Mutations in a minibinder designed against a C-type lectin domain-containing protein

The target was a C-type lectin domain-containing protein from Caenorhabditis nigoni.

Target sequence: MIKLKSQIFDESFTYIEAAERCEALGGDGLMAIPDMKGHETIRYVVRFKLPSSDYFFVGLTRSDENSEWRWTLPNLVNDDSVMNWSLEEMKGPGLYSALDFADINNKDPLRVQTGDAVAGFMCHFPGK

Starting binder sequence: MKSPIEEFEEKLRKIKEKSKKRKKDPNEKLFGEISLEIYKEGNKYILELTLKDGDRARLELEDQ

Here is the predicted structure of the unmutated complex.
């Protein structure tokens, strides 16, 4: 049975700062909402309540620009295969990723982010 | 015929009207702006959103 607990933050940090923030708040890292039918609705809520952030960092990273992208919490992602975000737009320099929630019509919202990009972020919280 | 998304958008509009309760509990900063839980009940995924002001929404995500 899948159970995901996430919280979404509208604070402007770099990826590393966001990850450290998640841990400081008791989370165990960055995560994403699953790519499933309901994500469009979550995108509407986020745009409505958190209008200052267009991008939200998620837990898809790579070790270097020649490595494959991997989810940082693979045990949660691999359990039911619901993290099916398209990687078609994940090209160019950068080791980090964010979801582009500014355009509700994006079908491929994942974007590569460099280490100096700032965005909001999504934290995973265990144990709820 | 209304789609589930149109119904949810109406709920969001009502939540926007209530966002005036913004100034309040100093303890709210311990959690994010939006809390999401996703879990499976039978053959359906359930999505529950909780906003900082305590408003909640529940969606059943169809199998397709």
């Amino acid at each position: 049975m899948i159970k995901l607990k996430s919280q979404i933050f509208d604070e402007s940090f770099t990826y590393i700062e966001a990850a450290e923030r998640c841990e400081a708040l008791g989370g165990d890292g960055l995560m994403a909402i699953p790519d499933m039918k309901g994500h469009e609705t979550i995108r509407y809520v986020v745009r409505f309540k958190l209008p200052s952030s267009d991008y939200f960092f998620v837990g898809l990273t790579r070790s270097d620009e020649n490595s494959e992208w991997r989810w940082t919490l693979p045990n949660l992602v691999n359990d039911d295969s619901v993290m099916n975000w398209s990687l078609e737009e994940m090209k160019g320099p950068g080791l980090y990723s964010a979801l582009d929630f500014a355009d509700i019509n994006n079908k491929d919202p994942l974007r590569v982010q460099t280490g100096d990009a700032v965005a909001g972020f999504m934290c995973h919280f265990p144990g709820k | 015929m209304k789609s589930p998304i149109e119904e949810f958008e109406e709920k969001l509009r009502k939540i926007k009207e209530k966002s005036k309760k913004r100034k309040k509990d100093p303890n709210e900063k311990l959690f994010g702006e939006i809390s999401l839980e996703i879990y499976k009940e039978g053959n359906k995924y359930i999505l529950e959103l909780t906003l900082k002001d305590g408003d909640r929404a529940r969606l059943e995500l169809e199998d397709q």

All structures and binding outcomes here are computational predictions, without experimental backing.

1. The first mutant carried I5F in the binder's helix, L36P in its first strand and Q64E at its C-terminus. The starting design had no reliable placement on the target, so the old residues had no assignable contacts. The predicted effect on binding was unfavorable. The mutant also lacked a reliable placement, although proline, having no backbone NH, may have disturbed the strand.

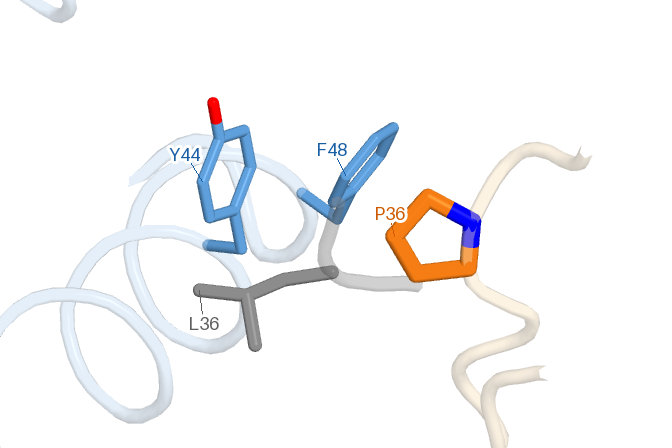
L36P near target Y44 and F48, with the old binder laid onto the new pose; close-ups show old side chains in gray, new ones in orange and target residues in blue. Here and below, any dashes link polar atoms that lie close in one sampled model; only those that persist from model to model count as bonds in the text.

2. G32H, Y39W and L59Y enlarged residues in a loop, the first strand and the third strand, none with known target partners. According to the structural model, they decreased binding relative to the starting design. No trustworthy interface emerged to explain why.

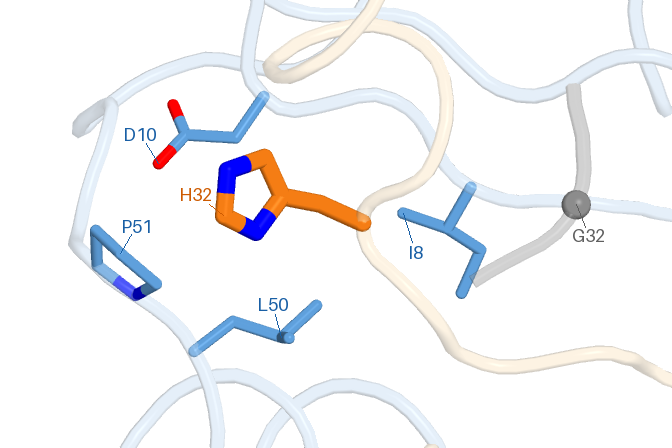
G32H with target I8, D10, L50 and P51, the old binder superposed on the new pose.

3. F31V and G32Y redistributed bulk in the loop, while I38V and Y39K shortened one first-strand side chain and made its neighbor positive. None of the old residues had established contacts. The set was a predicted setback. The pose remained uncertain, leaving the cause unresolved.

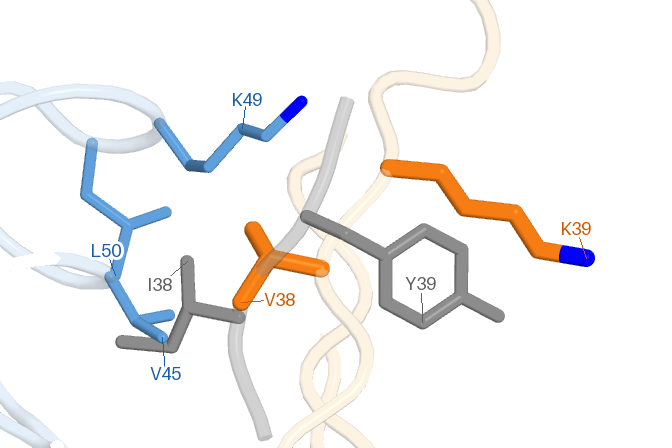
I38V and Y39K with target V45, K49 and L50, the old binder superposed on the new pose.

4. F8Y added a hydroxyl in the helix, and F31L and Y45N removed rings from the loop and second strand, all at sites without defined contacts. Binding was expected to remain about the same. No dependable pose appeared, and the starting design was retained.

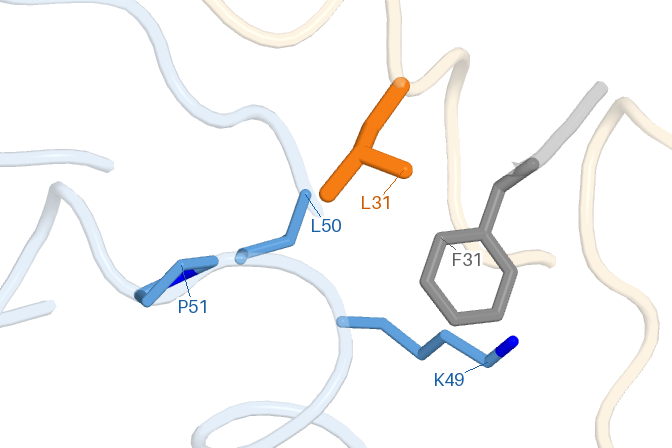
F31L with target K49, L50 and P51, the old binder superposed on the new pose.

5. F8V and E9I put beta-branched residues into the helix, alongside G32D in the loop and L61F in the third strand. The original contacts were unknown. The computed verdict was a loss. The mutant's placement was doubtful too; valine and isoleucine tend to favor strands and might have strained the helix.

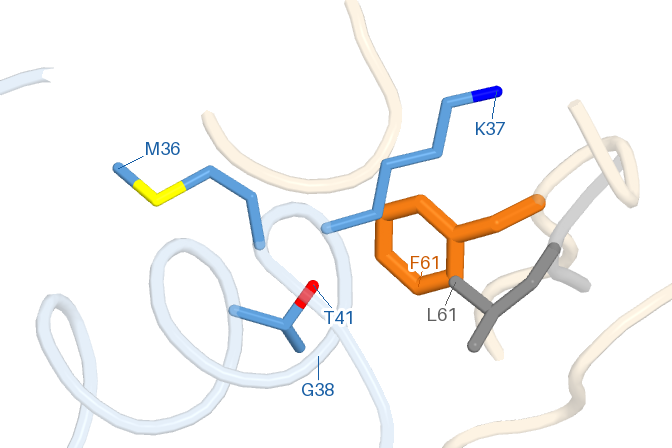
L61F with target M36, K37, G38 and T41.

6. I34L and L36I exchanged isomeric side chains at two first-strand positions with no assigned partners. The predicted effect on binding was null. Preserving size and hydrophobicity probably changed little, and the pose stayed unresolved.

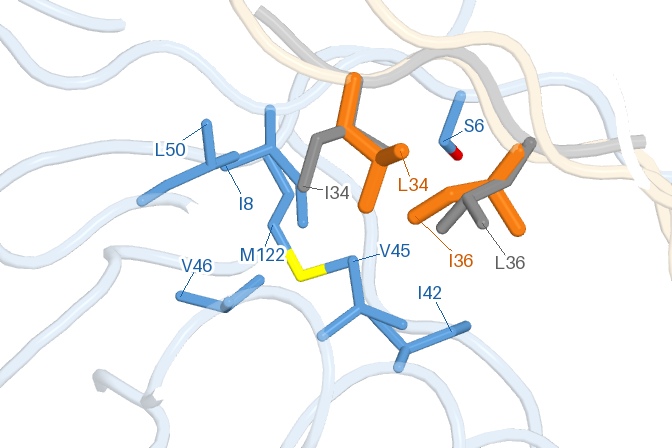
I34L and L36I with target S6, I8, I42, V45, V46, L50 and M122.

7. F31V, I34P, E37S and Y45S trimmed side chains in the loop and first two strands, where no contacts had been established. The model indicated decreased binding. It offered no credible interface, though a strand proline and the loss of hydrophobic bulk could both have destabilized the binder.

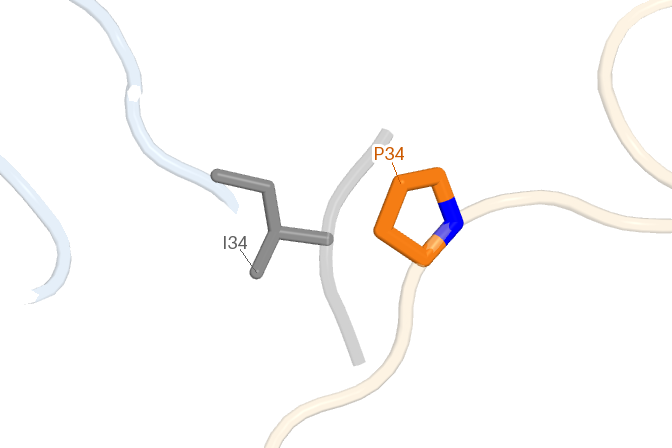
I34P, with the old binder superposed on the new pose and no target residue close enough to draw.

8. L12M and S19H in the helix were combined with G32L in the loop and L49D in the second strand, again without known contacts. This was predicted to be a setback. No firm pose resulted. Replacing a strand leucine with a charged residue may have been costly, but that mutation was not isolated.

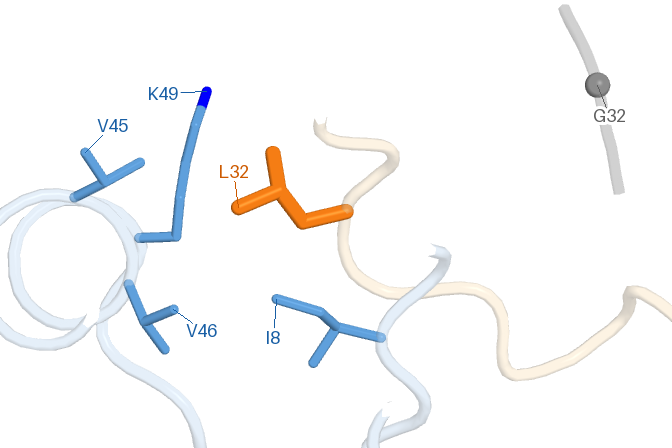
G32L with target I8, V45, V46 and K49, the old binder superposed on the new pose.

9. E7L and F8L placed adjacent leucines in the helix, and L61E added a charge to the third strand. The old residues had no identifiable partners. Binding was expected to weaken, and the still uncertain placement gave no explanation.

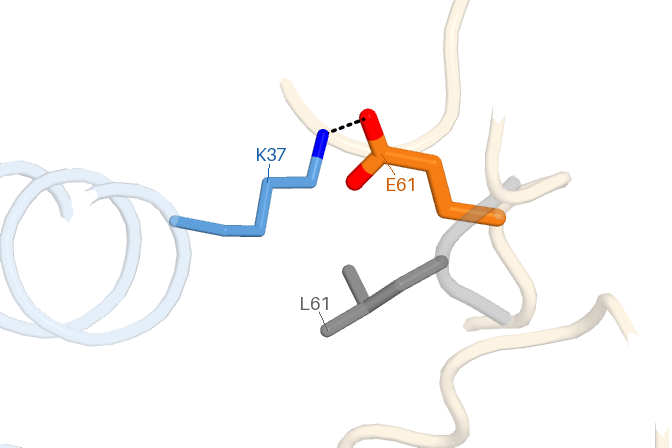
L61E with target K37, the old binder superposed on the new pose.

10. I5L and L12R altered the helix and I34T the first strand, replacing hydrophobic residues whose contacts were undefined. The computed result was a loss. The pose was again unreliable; the more polar arginine and threonine may have eroded a nonpolar surface.

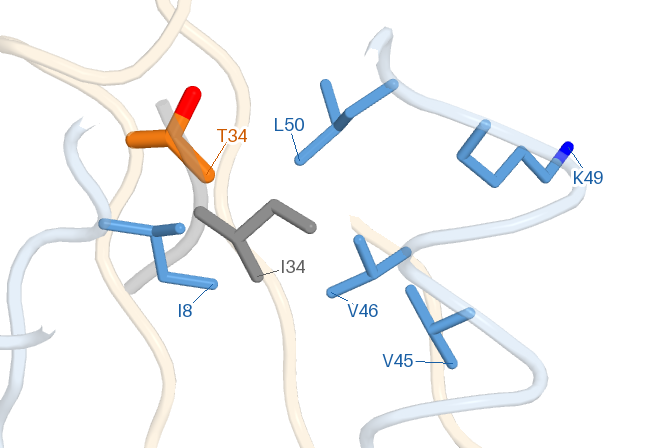
I34T with target I8, V45, V46, K49 and L50.

11. G32M in the loop was paired with I34L in the first strand, neither site having known contacts. The predicted effect was unfavorable, and no convincing pose formed. I34L had also appeared in the neutral mutant 6, which cast some suspicion on G32M, although L36I could have compensated there.

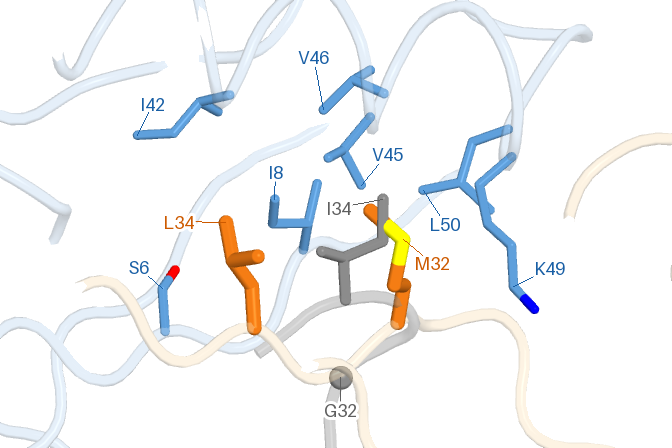
I34L and G32M with target S6, I8, I42, V45, V46, K49 and L50.

12. L51I and L61I moved the side-chain branch toward the backbone at second- and third-strand sites without assigned contacts. According to the model, binding decreased. With no reliable interface to explain this, the starting design remained the best design so far.

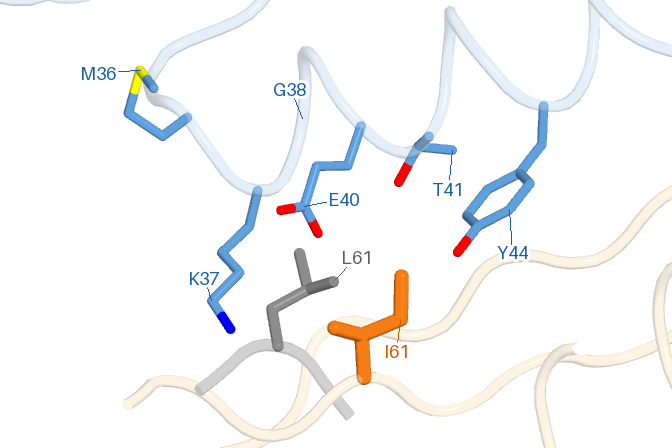
L61I with target M36, K37, G38, E40, T41 and Y44.

13. L12I in the helix accompanied I38M and K40R in the first strand. None of the three old residues had a defined partner. The mutant was a predicted improvement and became the best design so far, now with a well-defined pose. Binder I12 packed against target L50, and binder R40 formed a salt bridge with target D35. Binder M38 made a backbone hydrogen bond with target L4 and packed against target L4, P34, T41 and I42. Flexible methionine probably suited this largely nonpolar site between a target strand and helix, while arginine offered a long reach to the aspartate. The individual contributions were not separated.

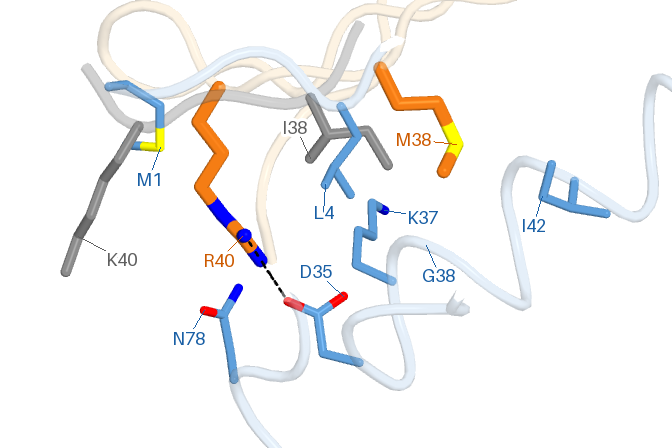
I38M and K40R with target M1, L4, D35, K37, G38, I42 and N78.

14. The next mutant added I5L, K29Y, L36F and Q64L to that design. Binder I5 had packed against target Y44, and binder K29 had engaged target D10 through packing, a salt bridge and a hydrogen bond to its backbone. Binder L36 had paired its backbone with target S6, while Q64 only grazed target K37. Binding was expected to weaken greatly, and the mutations were discarded. The defined pose was lost. Tyrosine could not replace the lysine's charge, and phenylalanine may have crowded the paired strands, but neither effect was tested alone.

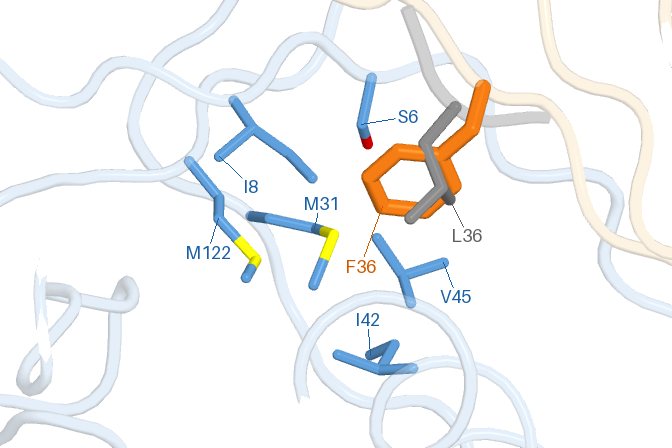
L36F with target S6, I8, M31, I42, V45 and M122.

15. E33K, R40H, Y45A and E62F were tried next. Binder E33 had rested on target F9, close to the like charge of target E11, and binder R40 had formed the salt bridge to target D35. Binder Y45 had covered target K37, G38 and T41, and the backbone of binder E62 had hydrogen-bonded to target K37. The computed verdict was a large loss, with no reliable pose remaining. Shorter, mostly neutral histidine probably could not sustain the salt bridge, and alanine removed a broad packing surface. Any benefit from reversing the charge at position 33 was hidden.

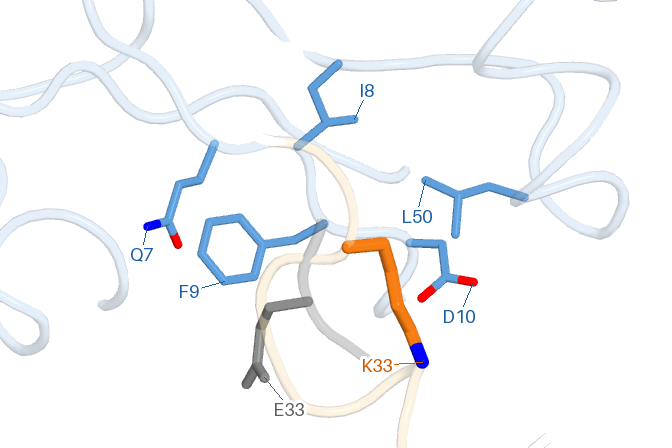
E33K with target Q7, I8, F9, D10 and L50.

16. G32P and E33M changed the junction of the loop and first strand. Binder G32 had made no steady contact, while E33 had packed on target F9 near the negative target E11. The predicted effect was favorable, and both mutations were carried forward. Binder P32 made a backbone hydrogen bond with target D10, and M33 packed against target Q7 and F9. Binder L36 gained packing with target S6, although binder L47 and L61 lost theirs with target V45 and K37, respectively. Methionine probably relieved charge repulsion while keeping a chain that could lie on the ring. Proline may have held the backbone ready for pairing, a restraint that the other residues tried there, in the starting design, could not provide.

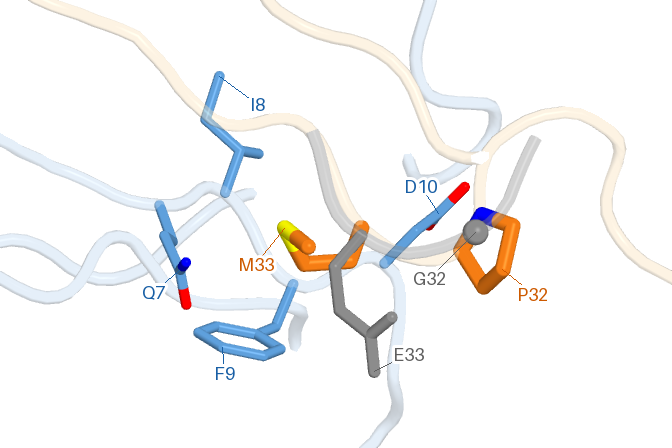
E33M and G32P with target Q7, I8, F9 and D10.

17. This mutant carried F31W, R40Y, Y45F and L47A. Binder F31 had packed against target L50, and R40 against target M1 while bridging to target D35. Binder Y45 had covered target K37, G38 and T41, and L47 had also touched target T41. According to the model, binding decreased sharply, so the set was dropped. Binder W31 left target L50 and only brushed target E11. Binder Y40 still touched target M1 but offered D35 a hydrogen bond in place of the salt bridge. Binder F45 lost target G38, and A47 scarcely reached target T41.

Elsewhere, binder F8 lost target F48, and binder K29 gave up its packing and backbone-directed hydrogen bond with target D10. New contacts from binder K29 and L30 to target E11, and from binder L36 to target S6, apparently did not compensate for the thinner hydrophobic packing and lost charge pair.

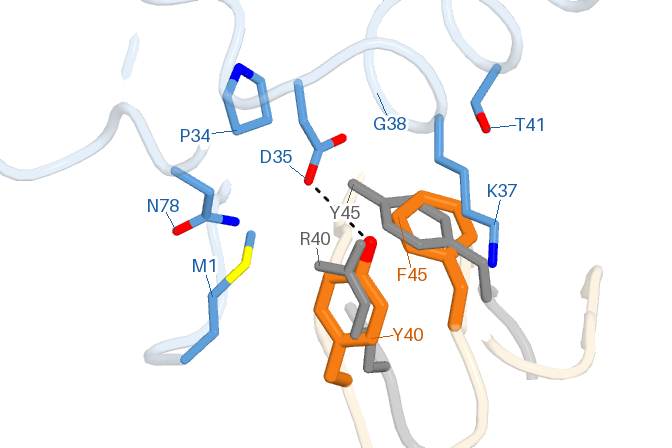
Y45F and R40Y with target M1, P34, D35, K37, G38, T41 and N78.

18. E9A and K20L in the helix were combined with L30P in the loop and L51M in the second strand. Binder E9 had packed against target F48; the other three had no steady contacts. The mutant was a predicted improvement, and all four mutations were kept. Binder A9 still touched target F48, and M51 reached target L50, while L20 and P30 made no lasting contact. Binder I5 gained target F48, binder L47 regained target V45, and the hydrogen bond from binder K16 moved from the backbone of target F48 to that of K49. Alanine may have let the helix settle against the ring while methionine extended the nonpolar contact, although neither was isolated.

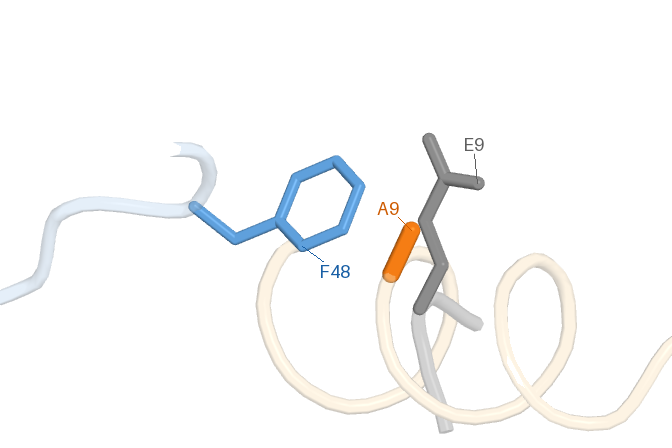
E9A with target F48.

Mutant 18 was the best design overall, combining the mutations from mutants 13, 16 and 18. It had a confidently modelled interface and far better predicted binding than the starting design.

Final binder sequence: MKSPIEEFAEKIRKIKEKSLKRKKDPNEKPFPMISLEMYREGNKYILELTMKDGDRARLELEDQ

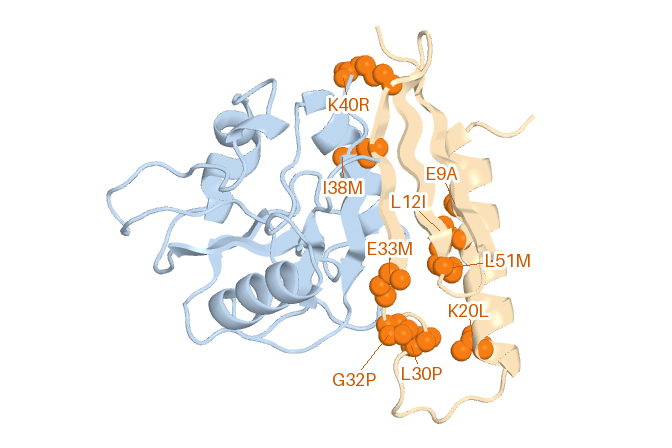
The final complex, with the target in pale blue, the binder in pale orange and side chains that differ from the start as orange spheres.

For this target, the predictions favored extending a target strand: the backbones of binder P32, I34, L36 and M38 paired with target D10, I8, S6 and L4, respectively. They also favored hydrophobic cover of the adjacent helix and loop. Binder I5, F8, A9, L59 and L61 gathered around target Y44 and F48, while binder I12, F31, I34 and M51 surrounded target L50. Binder Y45, L47 and L49 lay along the target helix from K37 to V45. The favored designs had flexible nonpolar side chains at binder positions 33 and 38 and a small one at position 9. Charges completed the interface, with binder K29, R40 and E37 pairing with target D10, D35 and K3.

The predictions disfavored mutants that removed the positive charge at binder position 29 or 40, cut position 45 or 47 to alanine, enlarged position 31 or 36, or put proline at position 34 or 36. An acidic residue at position 33, near target E11, also appeared best avoided. Because every mutation was tested alongside others, these preferences remain inferences.